Design review: a nanobody against an FeoA-like domain from Flammeovirga

The target is a ferrous iron transporter FeoA-like domain-containing protein from Flammeovirga, and the sequence used here may be only one domain of it. The binder is a nanobody of 118 residues. The structures and the effect of every mutation are inferred by computation from predicted complexes; nothing here is measured, so whether any of these designs binds is unknown.

Target sequence: MISLDTLPIGVVGIISEFSDKVVGSRLIELGLYPGKRIQVVRKAPFNGGLYIKSDKNAFAIGLTEAKSVFTTTD
Starting design: QVQLQESGGGLVQAGGSLRLSCAGSGRFSSLRYLAWFRQAPGKEREFVSSIDIRRGSTVYRDSVKGRFTIARDNAANAVYLQMNSLKPEDTAVYYCAALRRGSRGYYWGQGTQVTVSS

Residues are numbered sequentially along each chain, not by an antibody scheme. In the starting model, all three binding loops and part of the framework meet the target. From the first loop, binder Arg32 hydrogen-bonds to target Thr72 and forms a salt bridge with Asp74, while binder Tyr33 hydrogen-bonds to Ser16 and lies against Pro34 and Gly35. In the second loop, Arg55 pairs with Glu17 and Val59 rests on Pro34. In the third, Leu99 covers Gly35, the backbone of Ser103 hydrogen-bonds to Arg37, and Arg104 sits near that same arginine, like charge facing like. Binder Tyr106 stacks against target Tyr33 and hydrogen-bonds to the backbone of Pro34. Framework residues Phe37, Phe47 and Asp62 add contacts at the edge. This design is the first reference.

1. Round 1 makes the mutation Asp52His in the second loop. Asp52 has only a slight contact with target Ser16. Predicted binding to the target under Asp52His is preserved, at about the level of the reference, which stays as it is. His52 makes no lasting contact with the target. Since the aspartate contributes little to begin with, its loss plausibly costs little.

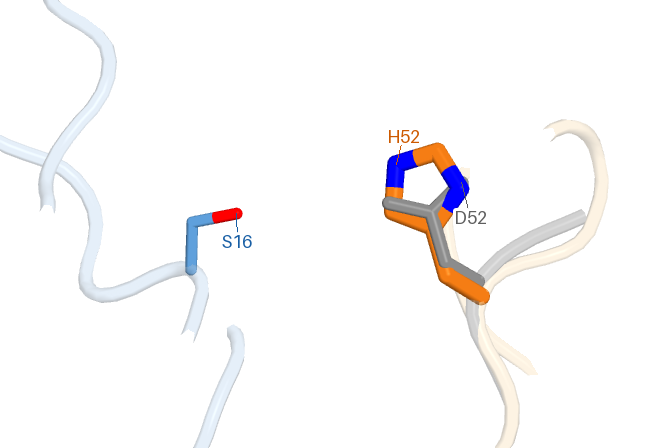
Asp52His beside target Ser16, with the old side chain in gray, the new one in orange and the target's residues in blue. The close-ups each come from a single predicted structure, whose polar contacts are dashed; the text follows the consensus of the predictions, so the two can differ.

2. Round 2 makes the mutation Tyr106Glu in the third loop, replacing the tyrosine that lies against target Tyr33 and hydrogen-bonds to the backbone of Pro34. Note: Tyr106Glu is expected to weaken the complex with the target severely, and the reference is kept. The model no longer places the binder with confidence, so the new contacts cannot be read. Loss of the aromatic ring is a likely reason.

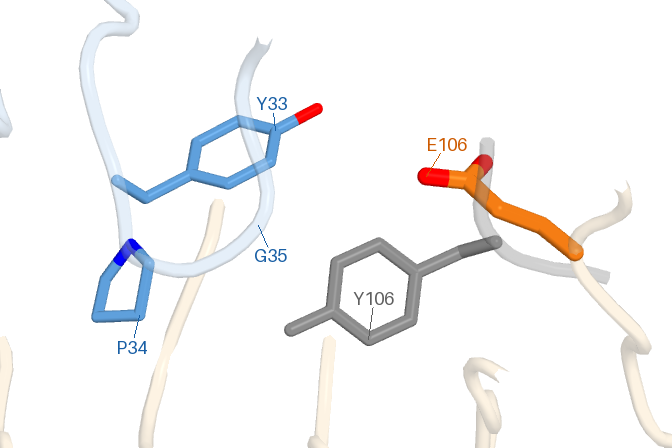
Tyr106Glu laid onto the earlier design's pose, near target Tyr33, Pro34 and Gly35.

3. Round 3 combines Tyr33Phe in the first loop with Ser103Gln in the third. Binder Tyr33 hydrogen-bonds to Ser16 and touches Pro34 and Gly35; Ser103 reaches Arg37 through its backbone. The double variant shows better predicted binding and becomes the new reference. Phe33 gives up the hydrogen bond but lies against Ser16, Pro34 and Gly35, while Gln103 keeps only a faint contact with Arg37. Elsewhere, binder Ser57 gains a hydrogen bond to Glu17. A nonpolar ring plausibly suits the proline and glycine surface, but the two mutations are not separated.

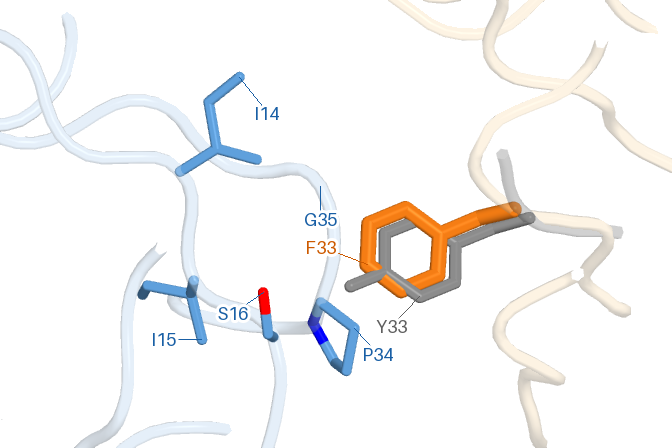
Tyr33Phe near target Ile14, Ile15, Ser16, Pro34 and Gly35.

4. Round 4 pairs Leu99Phe with Gly102Arg, both in the third loop. Leu99 covers target Gly35, and Gly102 only grazes Asp74. Predicted binding with this pair worsens, and the reference stands. Phe99 still covers Gly35, but Arg102 finds no lasting partner. Binder Val59 loses its contact with Glu17, Asp62 loses a salt bridge with Lys21, and Arg104 moves away from Arg37. The contacts do not show which mutation is responsible.

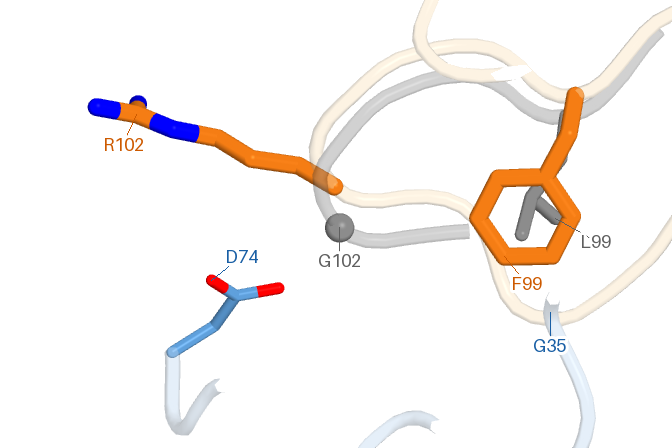
Leu99Phe and Gly102Arg near target Gly35 and Asp74.

5. Round 5 makes the mutation Arg104Asn in the third loop. Arg104 lies against target Arg37 even though both carry positive charge. Logged Arg104Asn. Predicted affinity for the target: maintained, with no change of reference. Asn104 still rests on Arg37, while binder Asp62 loses its salt bridge with Lys21. Removing the like charge brings no visible gain, perhaps because the contact itself survives.

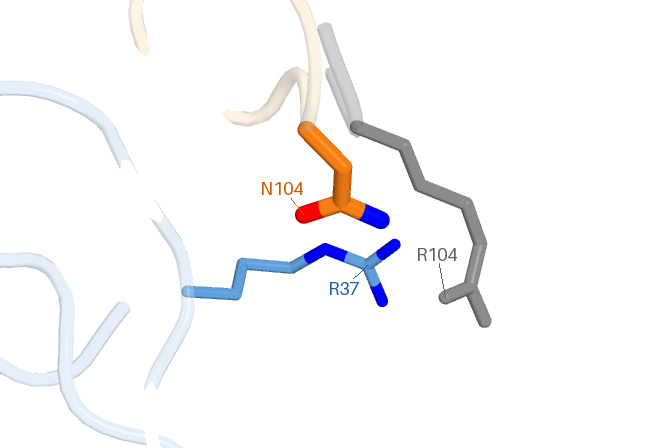
Arg104Asn beside target Arg37.

6. Round 6 tests Gly102Arg by itself, again replacing a glycine that has only a slight contact with Asp74. Consider Gly102Arg, which is predicted to leave binding about where it was; it is not carried forward. Arg102 has no steady contact with the target, and the salt bridge between binder Asp62 and Lys21 is again absent. Opposite charge alone does not secure a partnership with Asp74 here. The result also suggests that the decline in round 4 comes from Leu99Phe or from the combination.

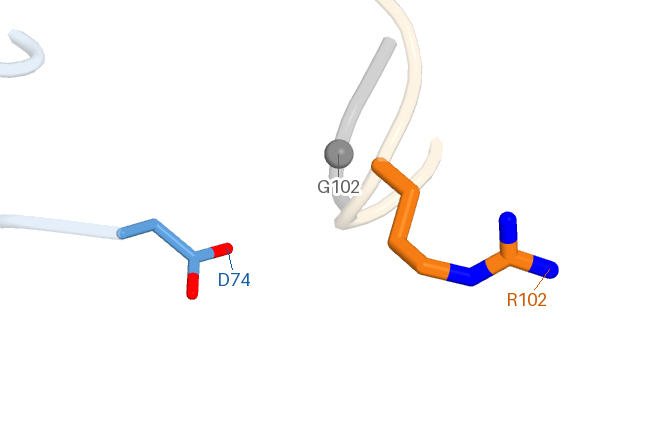
Gly102Arg near target Asp74.

7. Round 7 returns to position 106 with Tyr106Asn, again replacing the ring against target Tyr33 and the hydrogen bond to the backbone of Pro34. Binding to the target under Tyr106Asn is predicted to be badly impaired, and the reference is unchanged. Asn106 holds no lasting contact, and Arg104 no longer sits close to Arg37. Asparagine is polar but uncharged, so the shared loss of an aromatic ring explains this round and round 2 more simply than charge does.

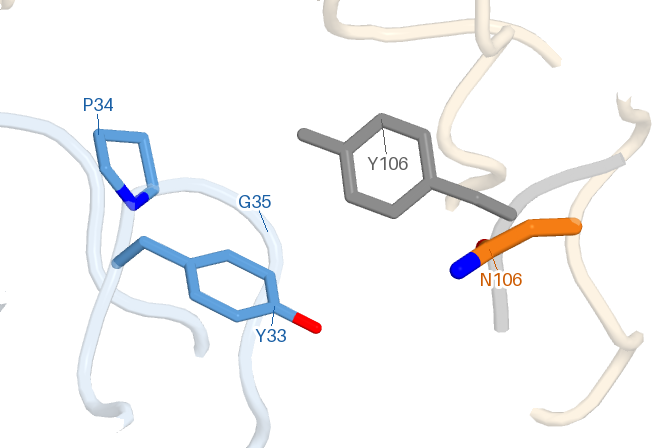
Tyr106Asn near target Tyr33, Pro34 and Gly35.

8. Round 8 combines Phe33Tyr, which restores the original first-loop residue, with Ser50Lys in the second loop. Phe33 lies against Ser16, Pro34 and Gly35; Ser50 touches Pro34 only lightly. Note: this pair is expected to weaken the complex with the target severely, so the reference remains. The binder has no trustworthy placement in the model. Lysine brings length and charge to a spot beside a proline, which may be unfavorable, but its effect cannot be separated from that of Tyr33.

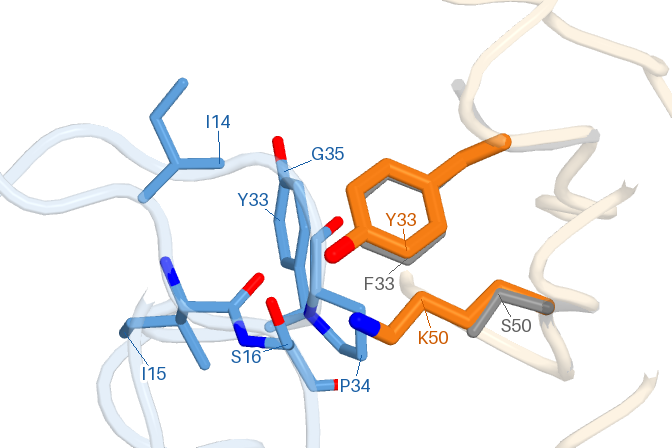
Phe33Tyr and Ser50Lys laid onto the earlier design's pose, near target Ile14, Ile15, Ser16, Tyr33, Pro34 and Gly35.

9. Round 9 makes the mutation Val59Tyr in the second loop. Val59 lies against target Glu17, Phe18 and Pro34. The Val59Tyr variant shows better predicted binding and becomes the reference. Tyr59 now covers Phe18, Ile28 and Pro34. Nearby, binder Asp62 settles against Glu29 with a hydrogen bond from its backbone, despite the like charges. In exchange, Phe47 loses Pro34, Arg55 loses Met1, and Ser57 loses its hydrogen bond to Glu17. The larger aromatic side chain probably suits this mostly nonpolar patch better than valine.

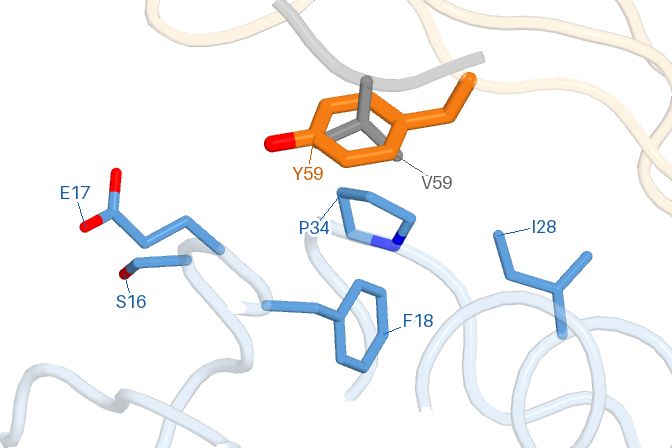
Val59Tyr near target Ser16, Glu17, Phe18, Ile28 and Pro34.

10. Round 10 makes the mutation Arg32Tyr in the first loop, where the arginine hydrogen-bonds to target Ser16 and Thr72. Predicted binding with Arg32Tyr worsens sharply, and the reference holds its place. Tyr32 rests against Thr72 but makes neither hydrogen bond, and a regained contact between Phe47 and Pro34 does not compensate. The likely cost is the arginine's positive charge and hydrogen bonding.

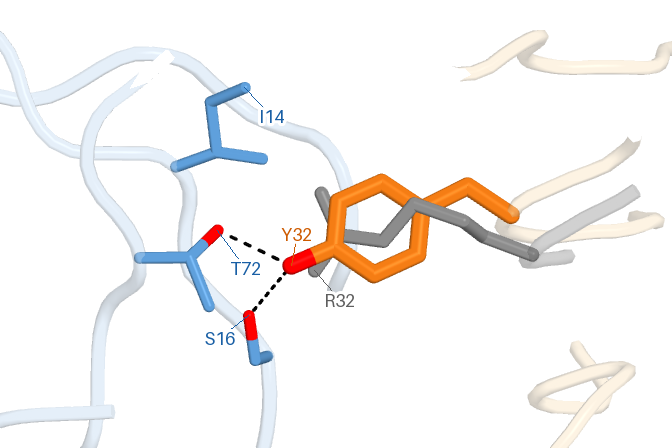
Arg32Tyr near target Ile14, Ser16 and Thr72.

11. Round 11 joins Arg32Leu in the first loop to Leu99Gln in the third. Arg32 hydrogen-bonds to Ser16 and Thr72, while Leu99 covers Gly35. Logged Arg32Leu with Leu99Gln. Predicted affinity for the target: much worsened, with the reference retained. No reliable placement emerges, so there are no contacts to interpret. Losing the arginine's charge fits the result of round 10, but glutamine's polarity at position 99 may contribute too.

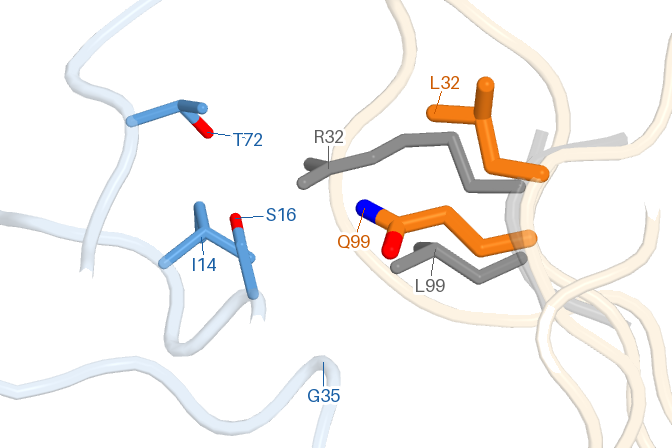
Arg32Leu and Leu99Gln laid onto the earlier design's pose, near target Ile14, Ser16, Gly35 and Thr72.

12. Round 12 makes the mutation Arg104Lys in the third loop, where the arginine lies against target Arg37. Consider Arg104Lys, which is predicted to leave binding essentially alone; the reference does not move. Lys104 touches Ile14 and Arg37. It keeps a long, positively charged side chain, and with the asparagine of round 5 also tolerated, the position appears undemanding.

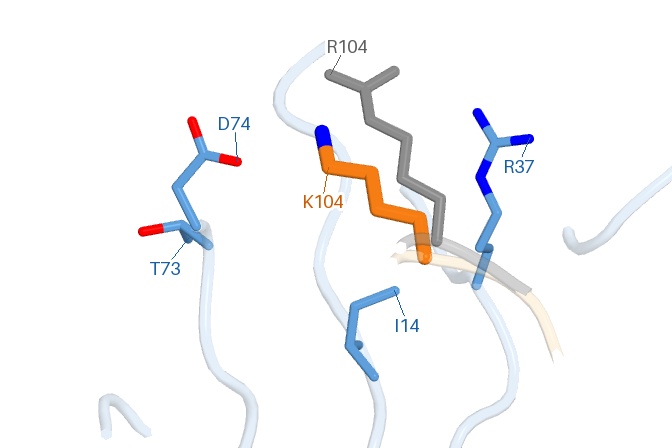
Arg104Lys near target Ile14, Arg37, Thr73 and Asp74.

13. Round 13 combines Arg55Glu and Tyr59Ile in the second loop. Arg55 forms a salt bridge with Glu17, and Tyr59 covers Phe18, Ile28 and Pro34. Binding to the target under this pair is predicted to be impaired, and neither mutation is kept. Glu55 has no steady contact, and Ile59 reaches Phe18 and Pro34 but not Ile28. Binder Asp62 trades its Glu29 contacts for Ser25, while Phe47 regains Pro34. Reversed charge near Glu17 and a smaller side chain at 59 are both plausible causes, and they are not separated.

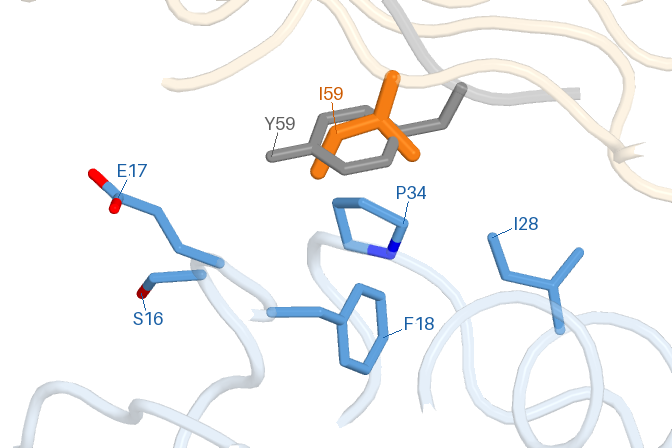
Tyr59Ile near target Ser16, Glu17, Phe18, Ile28 and Pro34.

14. Round 14 pairs Ser50Tyr in the second loop with Tyr106Asn in the third. Ser50 has a light contact with Pro34; binder Tyr106 lies against Tyr33 and Gly35 and hydrogen-bonds to the backbone of Pro34. Note: the pair is expected to weaken the complex with the target severely, leaving the reference in place. The binder's position cannot be modelled with confidence. Tyr106Asn had a similar effect alone in round 7, so it may be enough to explain this, though Ser50Tyr remains untested by itself.

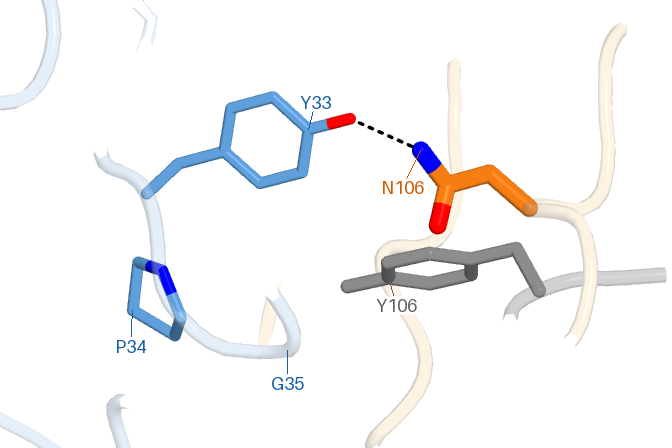
Tyr106Asn near target Tyr33, Pro34 and Gly35.

15. Round 15 combines Asp52His in the second loop with Tyr106Trp in the third. Asp52 has a slight contact with Ser16; binder Tyr106 contacts Tyr33 and Gly35 and hydrogen-bonds to the backbone of Pro34. The double variant shows better predicted binding and is the new reference. Trp106 keeps Tyr33 and Gly35 but drops the hydrogen bond, while His52 lightly touches Ser16 and Glu17. Arg32 exchanges its Ser16 hydrogen bond for contact with Thr72, Phe47 regains Pro34, and Arg55 lies against Glu17. Tryptophan's larger ring is a plausible source of the gain, since Asp52His was neutral alone in round 1, but that was in an earlier background.

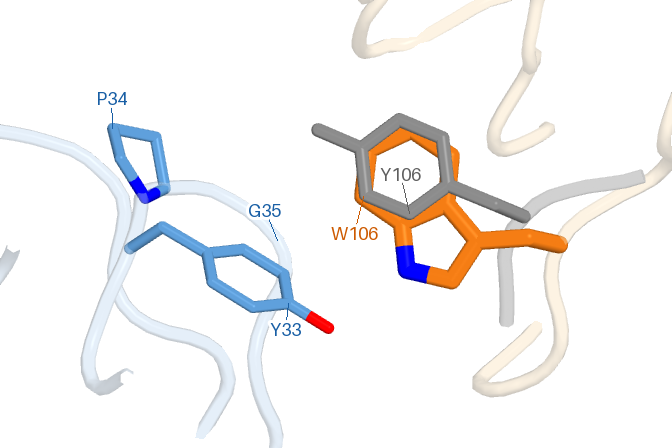
Tyr106Trp near target Tyr33, Pro34 and Gly35.

16. Round 16 combines Arg55Asp in the second loop with Arg104Trp in the third. Arg55 rests on Met1 and Glu17; Arg104 touches Val12, Ile14 and Arg37. Predicted binding with the pair worsens, and the reference is retained. Trp104 spreads over Val12, Gly13, Ile14, Arg37 and Thr73, but Asp55 sits near Glu17 with the same negative charge. Phe47 loses Pro34, and both Ser57 and Tyr59 lose hydrogen bonds to Glu17. The like charges may outweigh the broader contact, though the pair is not separated.

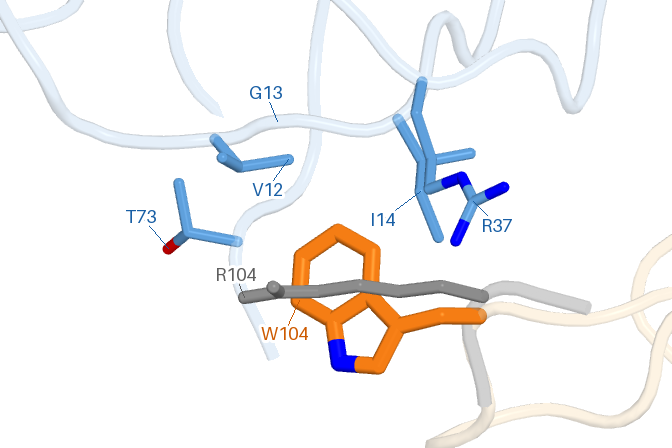
Arg104Trp near target Val12, Gly13, Ile14, Arg37 and Thr73.

The best design overall is the one from round 15, predicted to bind far better than the starting design. It carries Tyr33Phe, Asp52His, Val59Tyr, Ser103Gln and Tyr106Trp.

Final design: QVQLQESGGGLVQAGGSLRLSCAGSGRFSSLRFLAWFRQAPGKEREFVSSIHIRRGSTYYRDSVKGRFTIARDNAANAVYLQMNSLKPEDTAVYYCAALRRGQRGWYWGQGTQVTVSS

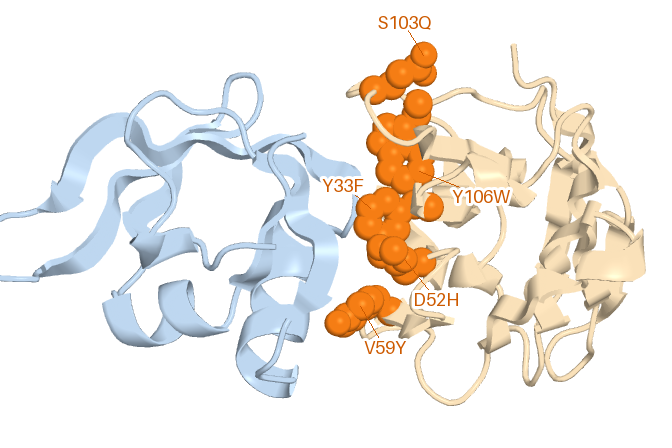
The whole final complex, with the target in pale blue, the binder in pale orange, and the side chains that differ from the start as orange spheres.

What the predictions favor for this target is a set of aromatic side chains framed by well-placed positive charge. Position 106 needs a ring against target Tyr33 and Gly35: tyrosine serves, tryptophan appears in the best design, and glutamate and asparagine are to be avoided. Position 59 favors tyrosine over valine, covering Phe18, Ile28 and Pro34; isoleucine looks weaker but was tried only alongside another mutation. Phenylalanine at 33 suits Pro34 and Gly35, although its advantage over tyrosine was never isolated.

Arginine at 32 is worth keeping beside Thr72 and Asp74, since tyrosine fails there alone and leucine fails in a pair. Arginine at 55 matches the negative charge of Glu17; both acidic replacements accompany poorer predictions, each with a second mutation present. Leucine at 99 is the safer choice over Gly35, with the same caution about paired mutations. Serine at 50 is also best left alone, as lysine and tyrosine there appear only in failing pairs.

Positions 52, 102 and 104 leave more freedom: histidine at 52, arginine at 102, and asparagine or lysine at 104 each change little alone. Effort is better spent preserving the aromatic contacts and the two arginines at 32 and 55 than on adding charge at the edge.